Side-chain substitutions in a nanobody against ADP-ribose pyrophosphatase

The target is ADP-ribose pyrophosphatase, an enzyme that hydrolyses ADP-ribose to AMP and ribose 5-phosphate. The binder is a nanobody of 120 residues.

Target sequence: MTFEEKTLKSERIYEGKIINLRRDTVTVVNGESQREIVEHRGGAVIAAVKDDGKMLMVKQFRKPVERIMLEVPAGKLDPGEEAADAALRELKEETGYSAVDIRLLTKMYPSVGYSEELLYLYLCTGLTKGETAFDDNEAIDIEEYDIDDLYEMVMNGQIEDGKSQVAILMVKGLLAEGKFQEYLNRSGLSDKTES

Starting nanobody: QVQLQESGGGLVQPGGSLRLSCAASGFTLSDYNNYWVRQAPEKGLEWVSTILAGRGRTYYKDSVKGRFTVSRDNAKNTLYLQMNSLKPEDAAQYYCAARSPTVLVFEFYRGQGTQVTVSS

A model of the two together, with the target as the first chain:
Amino acid sequence: MTFEEKTLKSERIYEGKIINLRRDTVTVVNGESQREIVEHRGGAVIAAVKDDGKMLMVKQFRKPVERIMLEVPAGKLDPGEEAADAALRELKEETGYSAVDIRLLTKMYPSVGYSEELLYLYLCTGLTKGETAFDDNEAIDIEEYDIDDLYEMVMNGQIEDGKSQVAILMVKGLLAEGKFQEYLNRSGLSDKTES
Amino acid sequence: QVQLQESGGGLVQPGGSLRLSCAASGFTLSDYNNYWVRQAPEKGLEWVSTILAGRGRTYYKDSVKGRFTVSRDNAKNTLYLQMNSLKPEDAAQYYCAARSPTVLVFEFYRGQGTQVTVSS
């Protein structure tokens, strides 16, 4: 039987730019224990799929693992920002694309053992580029991949970023259901692909 | 039961203004992403503007930014498009649409449209 751990006391250990750390004293089956809990505002993650079925990816240097990672576009929520707004903002900032349609795929907790971080994963379709100033500079190094190629990269260990694995696998799953045209189809919102 | 009904179209001169309305019944507009789209004769359907579910952040096609304003009156369950500084290329049948903000719910509604004509 699972035992609920009730908080008896909370202590603030660290307050940073990105994360805070607290230590809770909690009830456990055999008395009391402590839990180190990372506080994080969470983020938006974007499965951005073009009309031709290719998915947008970005490369980012990730300091905690000291490597350049191939990832889906993503970013933190700003204070008070709704997750869908964050998704569209981050997509634009990182890739230069806007999306006509945005729908929630799922929510995920990357590391429930110590972090309250929650990620909102969105499907963005009807992608358009070039309607804003051409100096959306930090998005220039985007890459486009077929979903099947990304799926193979996930299965072969070539994509190690967890939120990206989830996004790729969920989009692949929609393809396998035979409903992908309904999810990708602009029908009713736009017939034109932006140049 | 579910309906979207556009109104407010008409004939206007270049530089003029129109306000389109889209009354919804059978569902709550603010639970859905709402859109304005348009179609000119013998042309494809073109996205114009979005207002998201919930707090209602707005987005616009670049060619209409600064001239068009989308808004939603939740008490009246009505979507609006204020169109200022109209140009001949804005002439089209205008439709409002609502789509579920999640892939788990497969709902999409679009009205019958209202005609906007801009005489040169």

The site centres on a target strand running from Val100 to Leu105. It also takes in Glu82, a helix bearing Ala84, Asp85 and Leu88, and a helix and loop spanning Glu182 to Asp191. Both chains are numbered sequentially, without an antibody numbering scheme.

All structures and binding outcomes here come from computation, not experiment. Each step is compared with the working design, the best variant up to that point.

1. L52V/R99E is predicted to be severely damaging and is not kept. In the starting nanobody, Leu52 of CDR2 rests against target Ala84, and Arg99 of CDR3 forms a salt bridge with target Asp101. The variant cannot be placed reliably on the target. Glutamate would bring a negative charge up to that aspartate, so repulsion is a plausible cause, although the effects of the two substitutions cannot be separated.

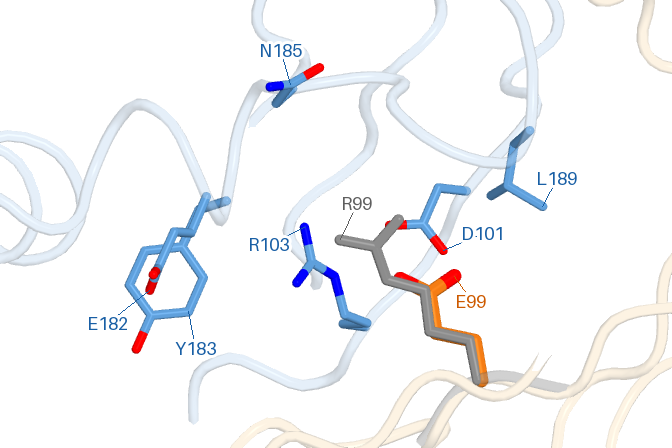
R99E laid onto the earlier design's pose, with the old side chain gray, the new one orange, and target residues including Asp101 and Arg103 blue. Only one of the repeated predictions is pictured each time, with dashes for its possible hydrogen bonds; the description keeps to bonds found in a majority of the models.

2. P101D, in CDR3, is expected to help and enters the working design. Proline and aspartate make the same backbone hydrogen bond to target Leu104, while binder Arg55 loses a bond to the backbone of target Gly80. An acidic side chain may suit the neighbourhood of target Arg103, but no salt bridge appears, and the contacts do not explain the gain.

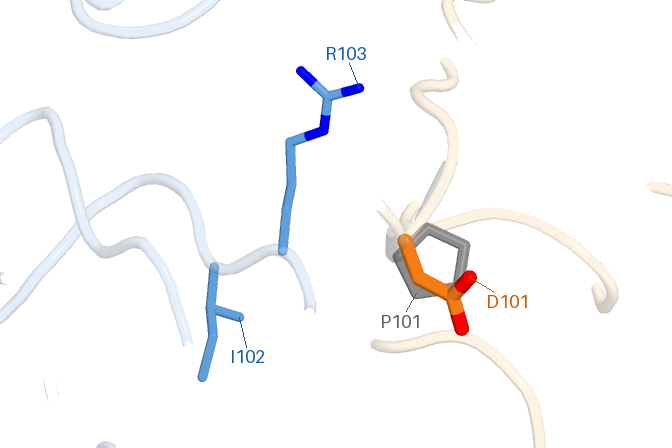
P101D beside target Ile102 and Arg103.

3. For Y35T, in CDR1, the predicted effect is strongly negative. Binder Tyr35 hydrogen-bonds to target Asp101 and lies against target Leu189, whereas the threonine variant yields no dependable model of the complex. Threonine also has a hydroxyl group, but is probably too short to fill the space of the ring. Tyrosine stays.

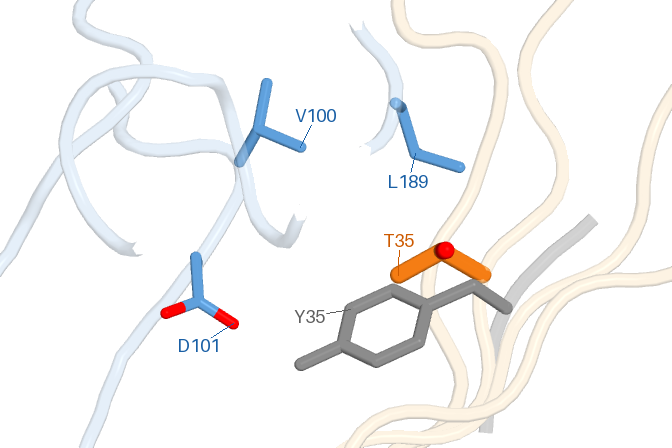
Y35T with target Val100, Asp101 and Leu189.

4. V105Y is predicted to be tolerated, without a gain, and is not carried forward. Val105 of CDR3 uses its backbone to hydrogen-bond to target Arg103. Tyrosine finds no lasting contact, and binder Leu45 loses touch with target Ser190. The side chain at this position appears to contribute little to the interface.

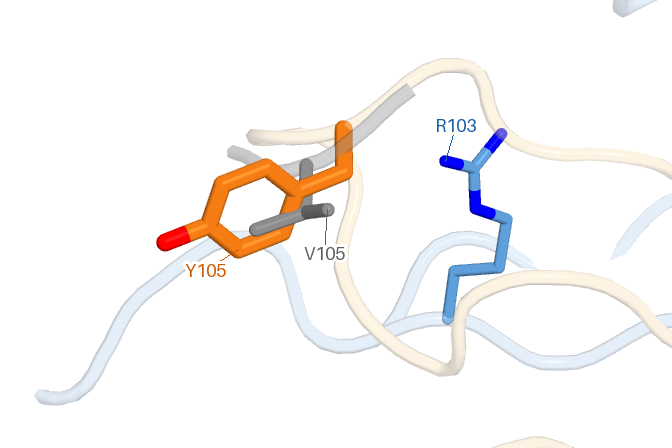
V105Y near target Arg103.

5. Y59P, in CDR2, is expected to hurt and is set aside. In the working design, Tyr59 hydrogen-bonds to target Asp85 and leans on target Leu88. With proline, the nanobody's placement becomes uncertain. Proline has neither the reach nor the hydroxyl group of tyrosine and also constrains the backbone, and any of these differences could contribute.

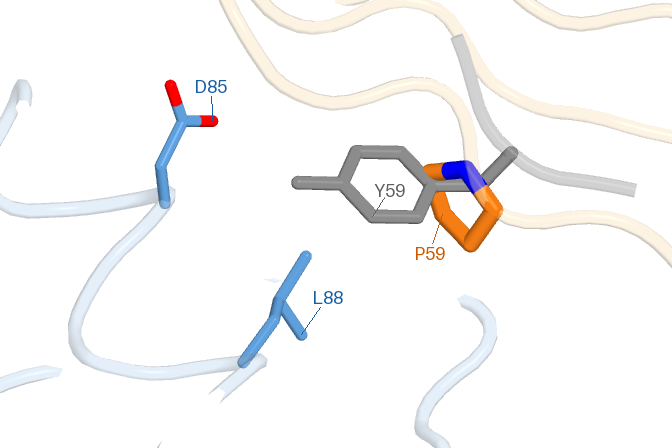
Y59P with target Asp85 and Leu88.

6. The predicted effect of Y35F is neutral, so the working design keeps tyrosine. Phenylalanine gives up the hydrogen bond to target Asp101 but fits against that residue and target Val100 and Leu189. Binder Asn33 gains a hydrogen bond to target Asp101 and binder Thr50 gains one to the backbone of target Val100, while binder Tyr59 loses its bond to target Asp85. Comparison with Y35T suggests that the ring matters more here than the hydroxyl group.

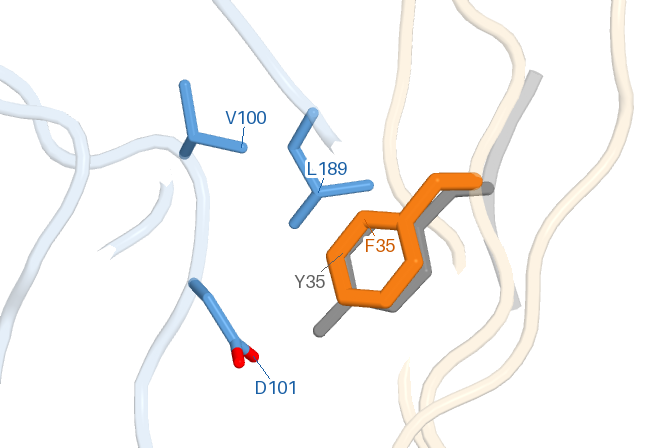
Y35F among target Val100, Asp101 and Leu189.

7. R55H/F106D is predicted to be advantageous, and both substitutions are carried forward. In CDR2, His55 stays against target Glu82 and exchanges the arginine's salt bridge to it for a hydrogen bond to target Asp85. In CDR3, Asp106 contacts target Tyr183, as phenylalanine did. The new hydrogen bond may help, as may an acidic group near target Arg103 and Lys179, but neither substitution can be credited alone.

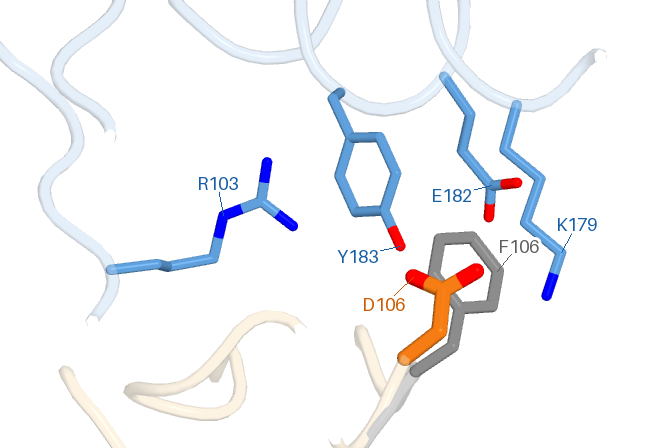
F106D with target Arg103, Lys179, Glu182 and Tyr183.

8. D101P, which restores the starting proline in CDR3, is expected to make little difference, and aspartate is retained. The backbone bond to target Leu104 persists. The nanobody gains contacts with target Gly188 and Leu189, while its Asp106 parts from target Tyr183. The advantage of aspartate in step 2 may therefore depend on the surrounding sequence.

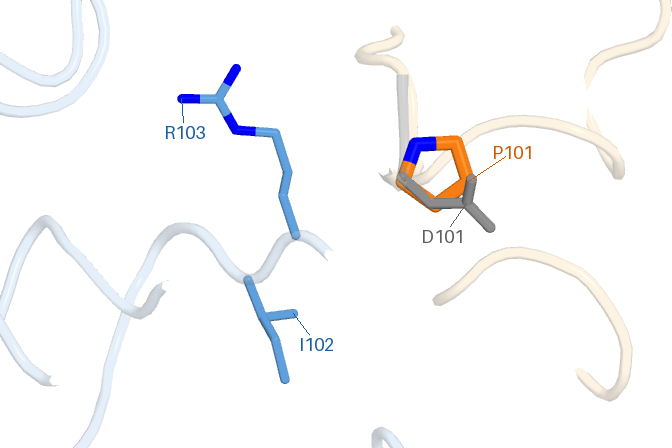
D101P beside target Ile102 and Arg103.

9. Y59F is expected to hurt badly and is rejected. Phenylalanine still lies against target Leu88 but cannot hydrogen-bond to target Asp85. CDR3 contacts also shift: Ser100 gains a backbone bond to target Arg103, while Arg99 and Asp106 lose their packing against target Asp101 and Tyr183, respectively. The hydroxyl group that was dispensable at position 35 seems important here, although step 6 lost the same Asp85 bond without a net penalty, so that bond may not be the whole explanation.

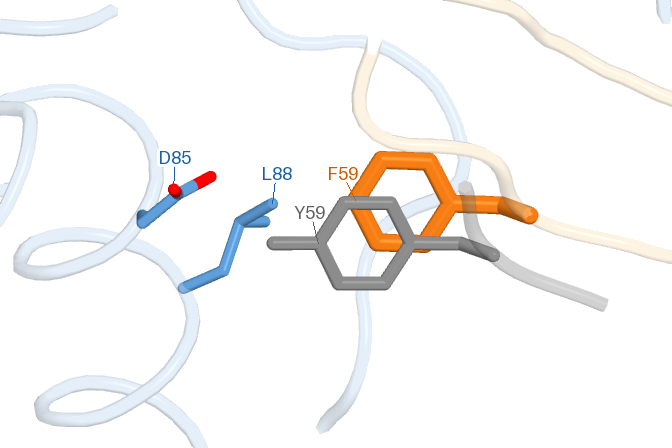
Y59F next to target Asp85 and Leu88.

10. Y59K has a negative predicted effect, and tyrosine again stays. Lysine loses the hydrogen bond to target Asp85 and only brushes target Leu88, Ser98 and Ala99. New contacts by binder Leu45, Trp47 and His55 do not make up the difference. Although lysine could in principle pair with the aspartate, no salt bridge forms, perhaps because a flexible chain positions its polar tip less precisely than a ring does.

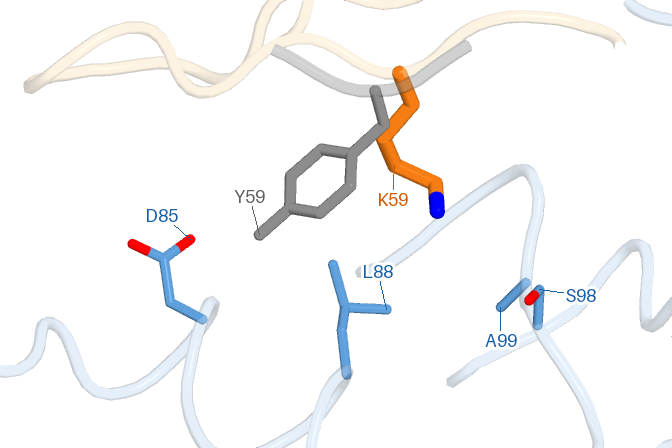
Y59K with target Asp85, Leu88, Ser98 and Ala99.

11. Y35K is predicted to be highly damaging and is discarded. Lysine replaces the tyrosine's hydrogen bond to target Asp101 with a salt bridge, and binder Asp106 loses contact with target Tyr183. A charged group is costly to remove from water, and the new ion pair probably cannot repay both that cost and the loss of the aromatic ring.

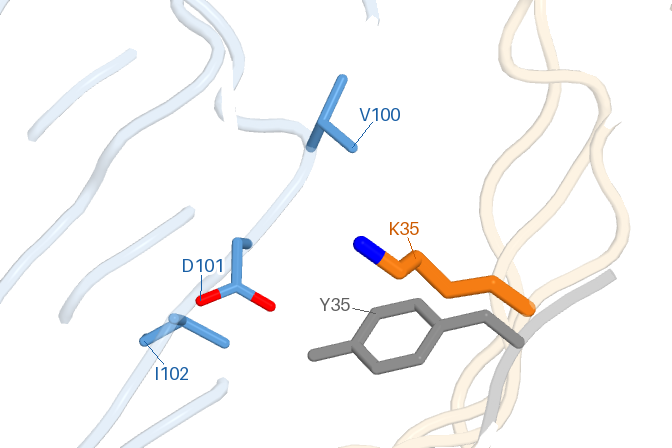
Y35K facing target Val100, Asp101 and Ile102.

12. With R99N, the predicted effect is large and negative, so arginine remains. Binder Arg99 lies along target Asp101 and Arg103, forming a salt bridge with the first despite the like charge of the second. The shorter, neutral asparagine scarcely reaches either. Binder Asp106 trades its contact with target Tyr183 for a salt bridge to target Arg186, which apparently cannot replace what arginine supplied.

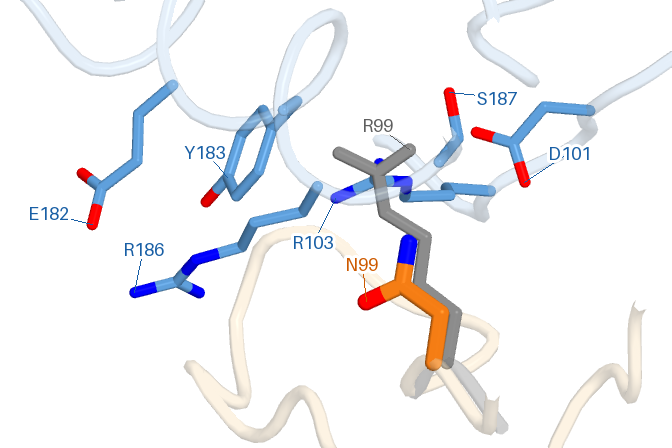
R99N amid target residues including Asp101, Arg103, Tyr183 and Arg186.

13. S100H/V103I, a pair in CDR3, is expected to hurt, and neither substitution is kept. Ser100 only grazes target Arg103, whereas His100 makes a backbone hydrogen bond to it. Ile103 preserves the valine's backbone bond to target Leu104 and its packing against target Arg103 and Leu105, and also reaches target Leu174 and Tyr183. Elsewhere the nanobody gains contacts with target Glu82 and Gly188, while its Asp106 leaves target Tyr183. These mostly added contacts do not account for the decline, though crowding by the larger side chains is possible.

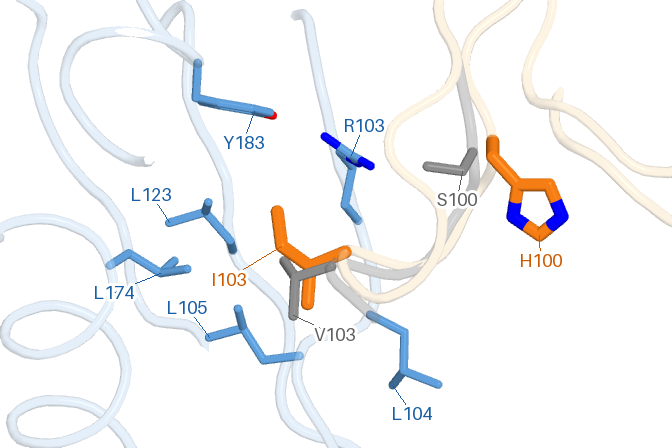
S100H/V103I with target Arg103, Leu104, Leu105, Leu123, Leu174 and Tyr183.

14. N33F, in CDR1, is predicted to be very damaging and is dropped. Binder Asn33 hydrogen-bonds to the backbone of target Ile102, and no trustworthy arrangement of the complex emerges with phenylalanine in its place. The ring cannot make that bond and may be too bulky to sit so close to the target strand.

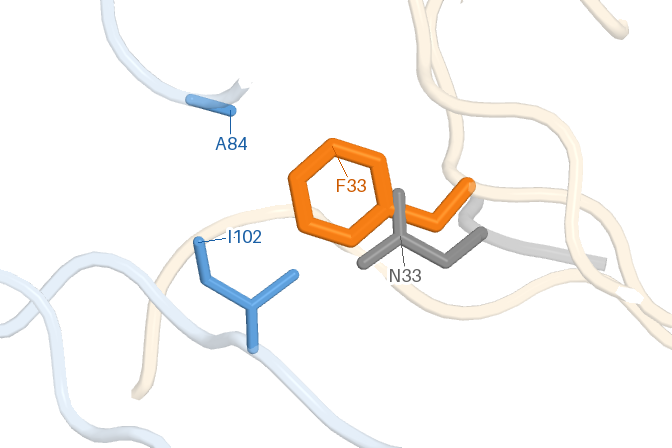
N33F near target Ala84 and Ile102.

15. L52I/H55Y is expected neither to help nor to hurt, leaving the working design unchanged. Binder Leu52 has only glancing contact with target Ala84, Asp85 and Ile102, and isoleucine skims just the last of these. Binder Tyr55, like histidine, rests on target Glu82 and hydrogen-bonds to target Asp85, and it adds packing against the aspartate. Both replacements largely preserve the local chemistry, which may explain the even result.

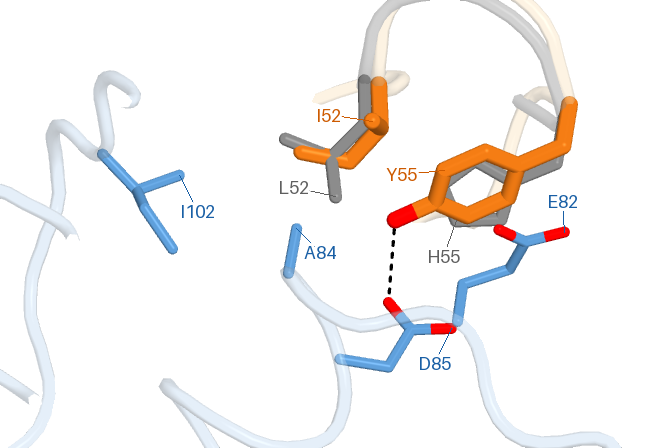
L52I/H55Y with target Glu82, Ala84, Asp85 and Ile102.

16. R99M is expected to hurt greatly and is not adopted. Methionine offers a long side chain but cannot reproduce the arginine's salt bridge to target Asp101, and the variant has no convincing position on the target. Together with the asparagine and glutamate variants, this suggests that position 99 needs a positive charge and that length alone is insufficient.

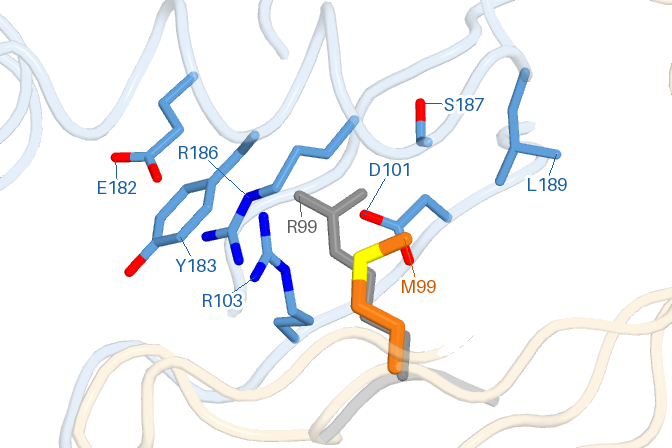
R99M amid target residues including Asp101, Arg103, Glu182 and Leu189.

17. The predicted effect of Y35V is sharply negative, and tyrosine is retained. Valine touches target Leu189 but loses the hydrogen bond to target Asp101. Since phenylalanine manages without that bond, the missing ring is the likelier cause. Threonine, lysine and valine differ widely in polarity, yet all lack a broad, flat surface and all fare poorly.

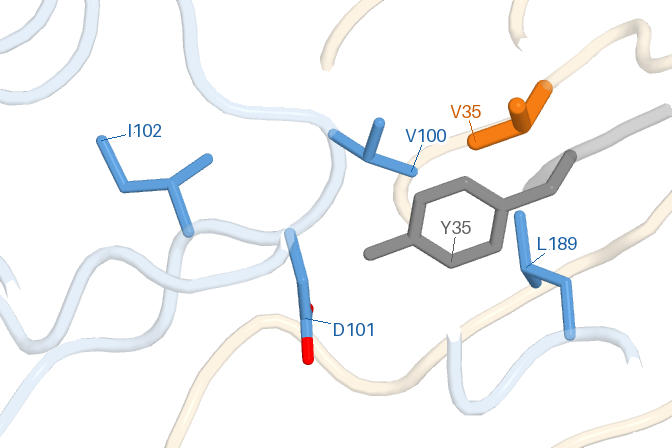
Y35V with target Val100, Asp101, Ile102 and Leu189.

18. R57S, in CDR2, is predicted to be advantageous and joins the working design. Arginine lies against target Asp85 and forms a salt bridge with it, whereas serine makes a hydrogen bond to the same residue. Binder Leu45 and Phe108 gain contact with target Gly188, and binder Trp47 gains a backbone bond to target Leu189, although binder Arg99 packs less closely against target Asp101. The smaller side chain may let the nanobody settle better against the target loop.

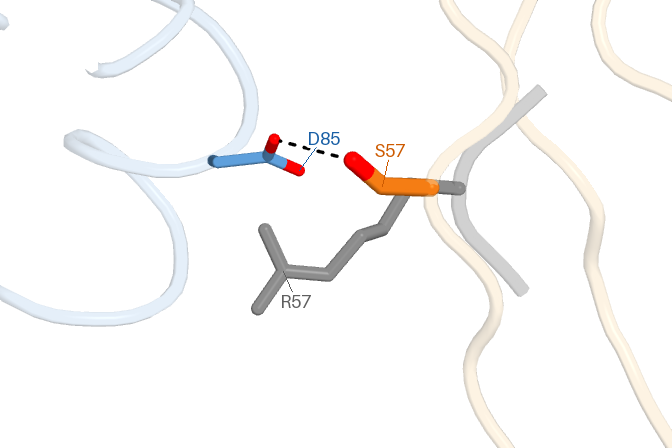
R57S beside target Asp85.

The best design of the series carries R55H/R57S/P101D/F106D. It is predicted to bind far better than the starting nanobody, and its interface is modelled with confidence.

Final nanobody: QVQLQESGGGLVQPGGSLRLSCAASGFTLSDYNNYWVRQAPEKGLEWVSTILAGHGSTYYKDSVKGRFTVSRDNAKNTLYLQMNSLKPEDAAQYYCAARSDTVLVDEFYRGQGTQVTVSS

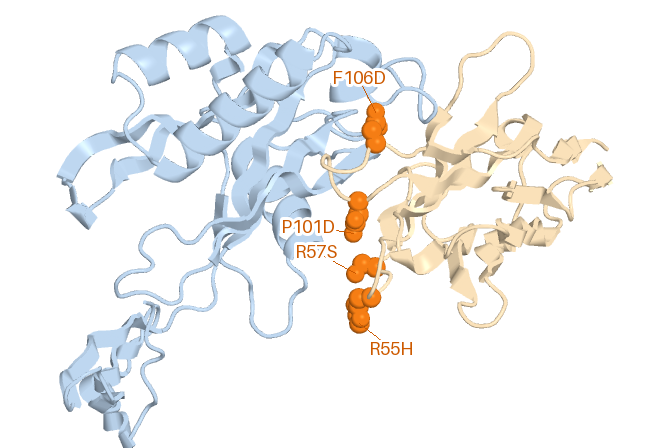
The final complex, with the target pale blue, the nanobody pale orange and the side chains of R55H/R57S/P101D/F106D as orange spheres.

The predictions favor a binder that meets the target's central strand with a small hydrogen-bonding side chain at position 33, an aromatic ring at 35, and arginine at 99 opposite target Asp101. Binder residues 101 to 103 hydrogen-bond to the backbone of target Leu104, with the compact binder Val103 against target Leu105 and Leu123. Binder Val37, Leu45, Trp47 and Phe108 meet the loop around target Leu189, although no step tests them.

At target Asp85 and Leu88, the predictions favor tyrosine at binder position 59, complete with its hydroxyl group, and serine over arginine at 57. There appears to be more freedom at 55 (histidine or tyrosine), 101 (aspartate or proline) and 105 (valine or tyrosine), while aspartate at 106 is favored only as part of a pair. The changes to avoid are removing the ring at 35 or the positive charge at 99, replacing Tyr59, placing a bulky nonpolar group at 33, and enlarging 100 and 103 together. A nearby target aspartate is not reason enough for a basic residue: positive charge is favored at binder position 99, but the basic residues tried at 35, 57 and 59 all rank below a neutral alternative.